# Changing a nanobody against a Rid family hydrolase

The target is a Rid family hydrolase from Actinomycetes.

Target sequence: MTIILETTSVDESGRLVHAEDAAAQLCLAFERLEAALAARGLEASSIVRLRVRARAPADAADLADLVAEWLDGAPVPVDLIDVAHLALPGTLVELSAQVIPTSPDPKDRP

Starting nanobody, numbered sequentially along the chain: QVQLQESGGGLVQPGGSLRLSCTASESISDFYQVGWYRQISGKERELVARILGKFGIADYSDSVKGRFTITRDNTKNTVYLQMNSLKRGDTAVYYCNAERYSDGKDEDIWGQGTQVTVSS

Folding the sequences together gives this model.
């Protein structure tokens, strides 16, 4: 029932986009989250929680305005978390969305 | 595919003003970053000013904060950089940049650059 979608600024070939630029990394991670939702026939309204993990020199609190801008008033709980490490080298930001689908994926229909 | 056309560069005296324009060949509303970078001779390209997110949060480098203002007009597909109180250290080639993620692809689009020269 619940889906976890995790996005970063690392592209499909494993390259980090926007090295050293946490704000741009987050903006791209949001674009990729929207694409991942769309691929499943879902919209941002399916998101029930967001988490933004940031590591130094980025500070998760400094990203709050970008998160609020993206949500545009949607009442989604947000966790802004500073971490010591992220899984992919060079990433400063990782975006995680907890999603509850409102309809089945079209390819799963009988 | 998307092309960026810069204009407004030129020669100006210290303390003067210039307004740069960057017009896109298609809608800029889908770009998560639009803005201006510059390359000072002998240095790496550096951020000057940008608008982040689809609804627009302005972000300025410390060296231009308070002197430069970036704006976006989505109806004209144009990004403007108003440059006031210009200094000799602002002499550079200024590049318009736009970033988009579409159809699983990262699009990093640059203009050809426009020269700004601050000299007496």

All structures and outcomes here are model predictions, untested by experiment.

## Design 1: Y32N

The predicted effect of Y32N is a large decrease in binding relative to the parent, meaning the best design so far. In the binder's CDR1 loop, Tyr32 hydrogen-bonds to target His18 and rests against the helix bearing Cys27, Leu28 and Glu31. With asparagine, the nanobody cannot be placed reliably, perhaps because a short amide cannot span this surface.

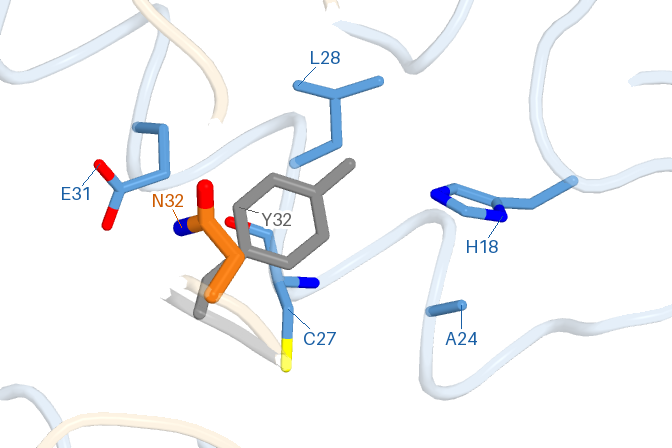
Y32N on the parent's pose, with the old side chain gray, the new one orange and target residues, including His18, Leu28 and Glu31, blue. Only one of the repeated predictions is pictured each time, with dashes for its possible hydrogen bonds; the text counts only contacts that most of the models share.

## Design 2: I57L

The I57L variant's predicted affinity stays about level with the parent's. Both side chains at this CDR2 position lie against target Asp65, Leu66 and Glu69, suggesting that the patch accepts either branching pattern. Ile57 stays.

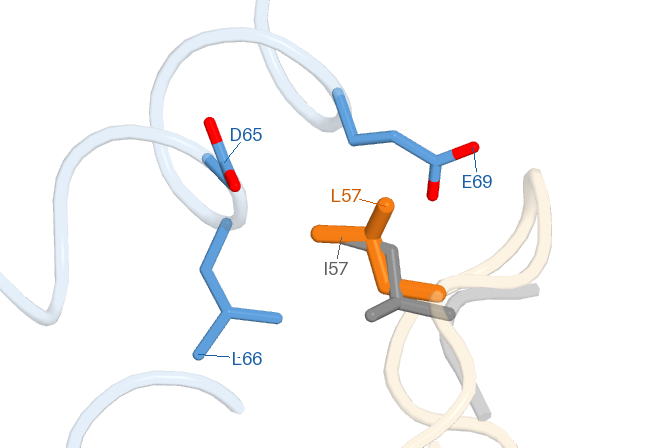
I57L beside target Asp65, Leu66 and Glu69.

## Design 3: R50K

Modelled affinity is compromised by R50K. Lysine keeps this CDR2 position's salt bridge to target Asp21, but neighbouring contacts rearrange: binder Leu52 trades target Leu66 for Ala23 and Ala24, and binder Lys54 loses its bridge to target Glu34. Positive charge alone seems insufficient, and Arg50 stays.

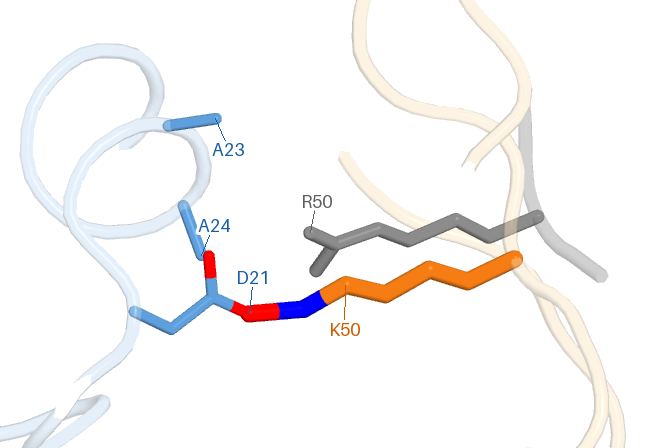
R50K beside target Asp21, Ala23 and Ala24.

## Design 4: Y32T

For Y32T, computed binding shows a large decrease. As with asparagine, no dependable pose emerges. Threonine has a hydroxyl, but presumably lacks the reach to meet target His18 while covering the helix.

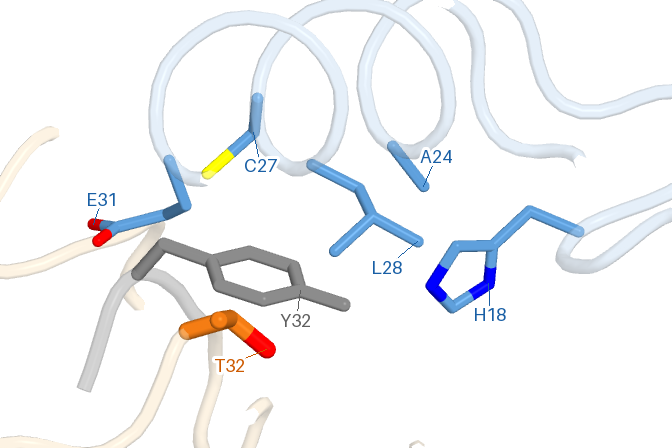
Y32T with target His18, Cys27, Leu28 and Glu31.

## Design 5: R50Y

The R50Y variant's affinity is expected to sink far below the parent's. Tyrosine touches and hydrogen-bonds to target Asp21, but cannot form the salt bridge. Taken with the lysine result, this suggests that both arginine's charge and its shape matter.

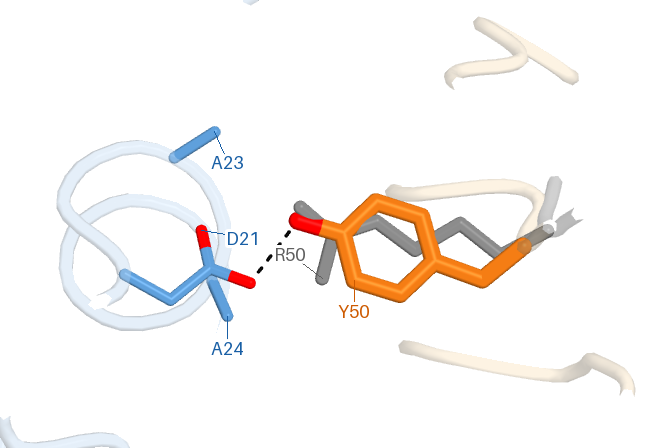
R50Y beside target Asp21, Ala23 and Ala24.

## Design 6: G104K

Predicted affinity is weakened by G104K. Gly104, in CDR3, only grazes target Glu12, and lysine finds no lasting partner. Elsewhere, binder Leu52 loses target Leu66, and binder Phe55 loses a backbone hydrogen bond to target Glu69. The loop may need glycine's flexibility, though the local contacts do not explain the result.

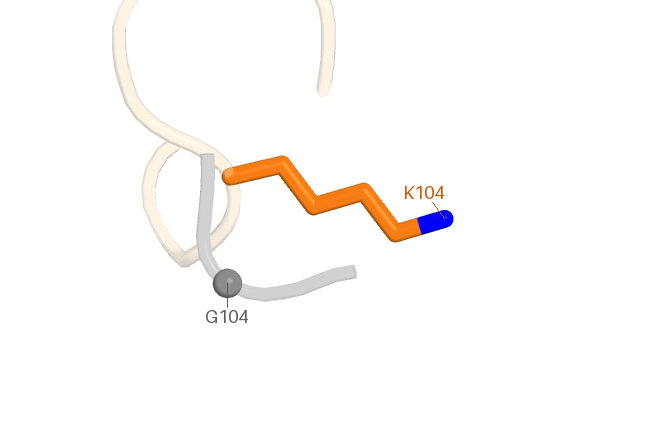
G104K with the parent laid onto the new pose and no target residue close enough to draw.

## Design 7: L52N/E99G/Y101P

The computed result of L52N/E99G/Y101P is a large drop in binding. In the parent, Leu52 meets target Cys27 and Leu66, Glu99 meets target His18, and Tyr101 covers target Leu28, Glu31 and Arg32. The variant has no reliable pose. Losing so much packing surface is a plausible cause, but no single change can be blamed.

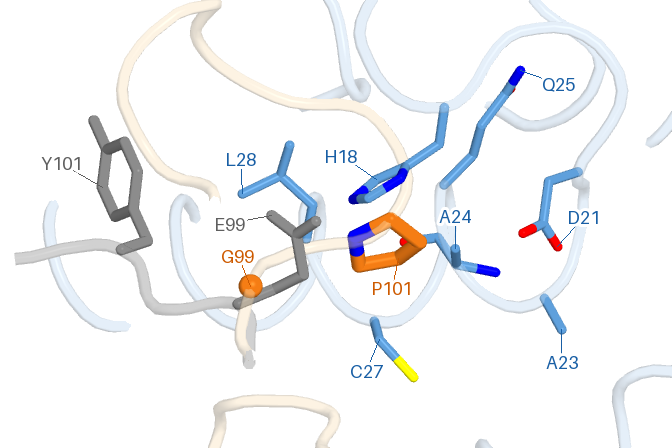
Y101P and E99G on the parent's pose, with target residues including His18, Ala24 and Leu28.

## Design 8: F55K

The F55K variant's predicted affinity rises above the parent's. At this CDR2 position, lysine preserves phenylalanine's contacts with target Glu69 and Asp72, including the backbone hydrogen bond to Glu69, and adds a salt bridge to Asp72. Matching this acidic patch probably explains the gain, even though binder Asp106 loses its bridge to target Arg32, along with a like-charge approach to Asp11. This design becomes the parent.

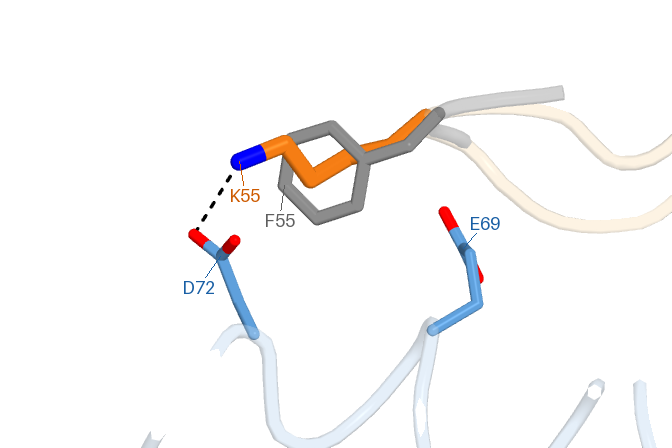
F55K beside target Glu69 and Asp72.

## Design 9: L52Y/G53K/Y101F

Modelled affinity is severely compromised by L52Y/G53K/Y101F. Binder Tyr52 and Phe101 keep their predecessors' partners. The new Lys53 forms a salt bridge to target Glu31 while binder Lys54 loses its own, so the added charge appears merely to replace an existing pairing. The individual effects cannot be separated here.

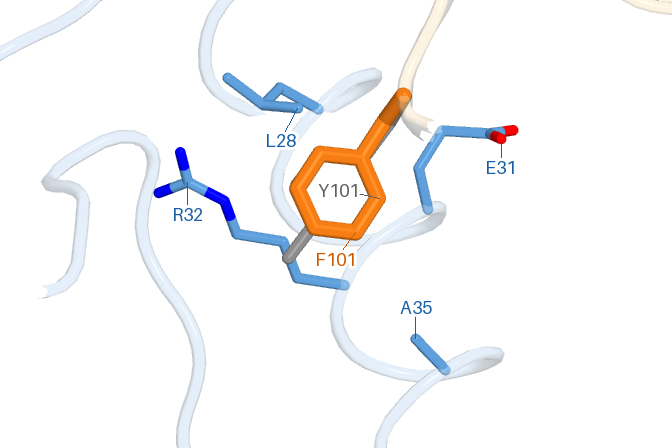
Y101F beside target Leu28, Glu31, Arg32 and Ala35.

## Design 10: L52Y

For L52Y alone, predicted binding decreases sharply. Tyrosine keeps target Cys27 and Leu66 and also reaches Ala23, yet binder Lys54 again loses its bridge to target Glu31, and binder Lys55 no longer nestles against target Asp72. The larger side chain may unsettle CDR2. This change could be enough to explain the previous design's loss.

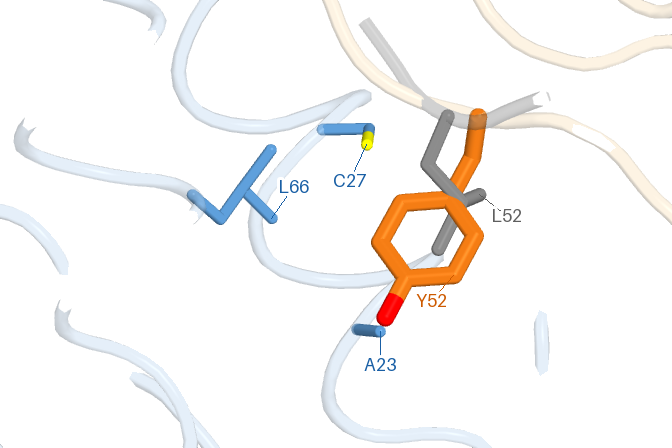
L52Y among target Ala23, Cys27 and Leu66.

## Design 11: I57T

The I57T variant's computed affinity falls below the parent's. Where isoleucine sits against target Asp65, Leu66 and Glu69, the smaller, more polar threonine only brushes the last two. Since leucine is tolerated, this position seems to need nonpolar bulk.

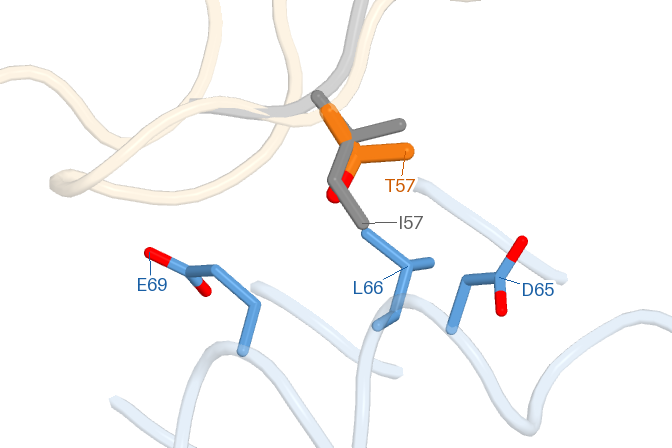
I57T beside target Asp65, Leu66 and Glu69.

## Design 12: L52I/I57Q/G104M

Predicted affinity is greatly weakened by L52I/I57Q/G104M. Binder Ile52 exchanges target Leu66 for Ala23, and binder Gln57 hydrogen-bonds to the Leu66 backbone, while binder Met104 finds no stable contact. The pose shifts, breaking the hydrogen bond from Tyr32 to target His18 and the bridge from Lys54 to target Glu31. The new contacts apparently fail to compensate, whichever change drives the shift.

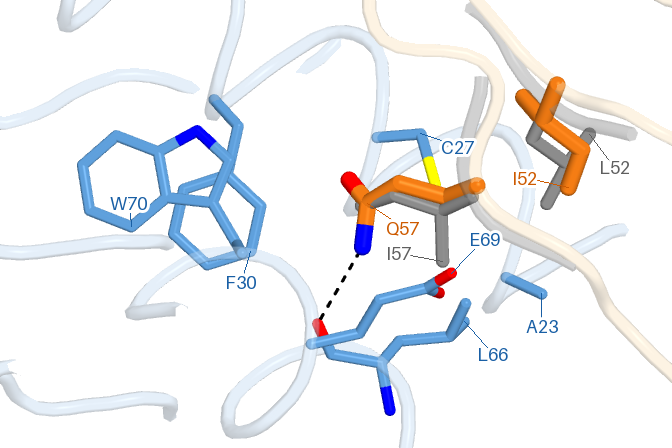
I57Q and L52I with the parent laid onto the new pose, near target Cys27, Leu66, Glu69 and Trp70.

## Design 13: L52F/G53Y/G56Y

The modelled effect of L52F/G53Y/G56Y is a decrease in binding. In CDR2, Phe52 adds target Ala23, and Tyr53 reaches target Cys27, Leu66, Glu69 and Trp70. However, Tyr56 lacks glycine's backbone hydrogen bond to target Glu69, and Lys54 loses its bridge to target Glu31. These losses may outweigh the extra packing, though no change is isolated.

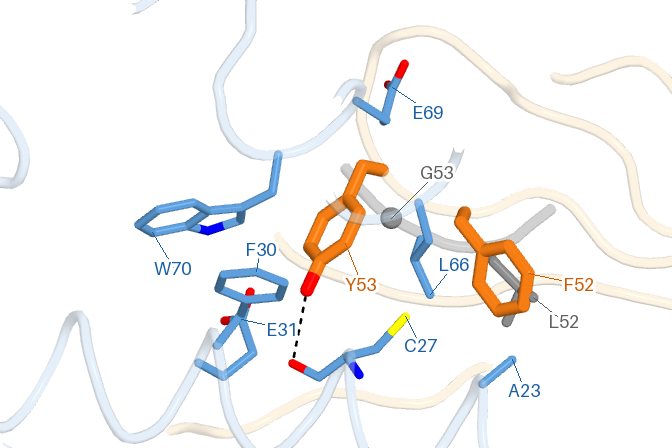
L52F and G53Y among target residues including Cys27, Leu66, Glu69 and Trp70.

## Design 14: Y32E

The Y32E variant's affinity is predicted to drop far below the parent's. Once more, the nanobody has no trustworthy placement without Tyr32. Repulsion from target Glu31 could contribute, but the neutral replacements fare similarly, pointing to the missing ring.

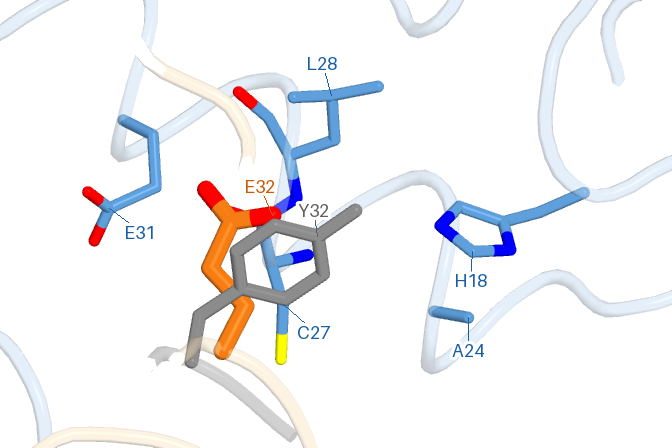
Y32E on the parent's pose, with target His18, Cys27, Leu28 and Glu31.

## Design 15: D106Y

Computed affinity is improved by D106Y. In the parent's CDR3, Asp106 leans on target Val17. Tyrosine keeps that contact, extends to target Asp11 and His18, and gains a backbone hydrogen bond with Glu12. Broader coverage and less negative charge beside an acidic loop may both help. The new parent carries F55K/D106Y.

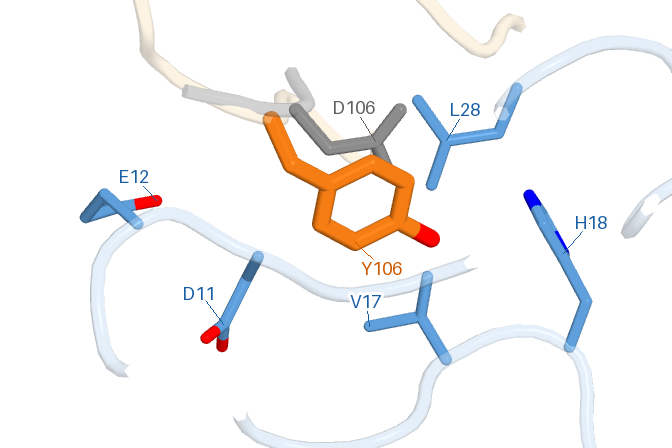
D106Y beside target Asp11, Glu12, Val17 and His18.

## Design 16: Q33M/E99H/Y106N

For Q33M/E99H/Y106N, predicted binding increases. Binder Met33 settles against target Ala24, which glutamine hardly reaches, and binder His99 retains the contact with target His18. Binder Asn106 keeps only target Val17, but binder Gly104 gains a backbone-to-backbone hydrogen bond with target Glu12. Better nonpolar packing and the removal of another negative charge are plausible reasons, although the credit cannot be divided. All three changes are kept.

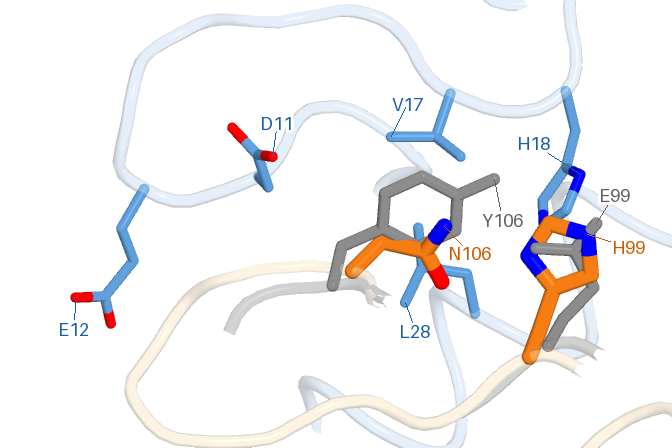
Y106N and E99H with target Asp11, Glu12, Val17 and His18.

## The resulting nanobody: Q33M/F55K/E99H/D106N

Design 16 is the best overall, with a confidently modelled interface and far better predicted binding than the start.

Final sequence: QVQLQESGGGLVQPGGSLRLSCTASESISDFYMVGWYRQISGKERELVARILGKKGIADYSDSVKGRFTITRDNTKNTVYLQMNSLKRGDTAVYYCNAHRYSDGKNEDIWGQGTQVTVSS

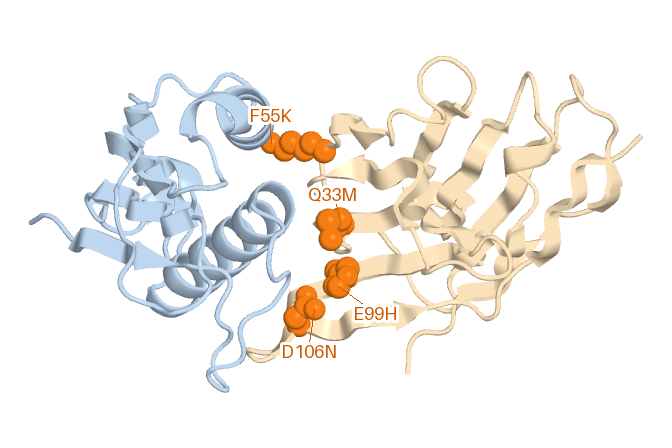
The final complex, with the target pale blue, the binder pale orange and side chains that differ from the start as orange spheres.

## What this target wants

The predictions favor keeping the binder's Tyr32 across target His18 and the neighbouring helix, and its Arg50 paired with target Asp21. They favor medium-sized nonpolar side chains nearby: leucine at binder position 52, and isoleucine or leucine at 57. Binder Tyr101 also covers the helix around target Leu28, though it is never changed alone.

The site is acidic, and the predictions favor well-placed positive charge: binder Lys55 facing target Asp72, and binder Lys54 facing target Glu31 and Glu34. Every design that loses the bridge from Lys54 to Glu31 fares worse. At binder position 106, uncharged tyrosine is preferred to aspartate, while Asn106, Met33 and His99 are supported only as a group.

The models argue against shortening Tyr32, replacing Arg50, putting tyrosine at 52 or threonine at 57, and swapping Gly104 for a lysine with no partner. Extra contacts appear to be of little use when they displace the established polar pairings.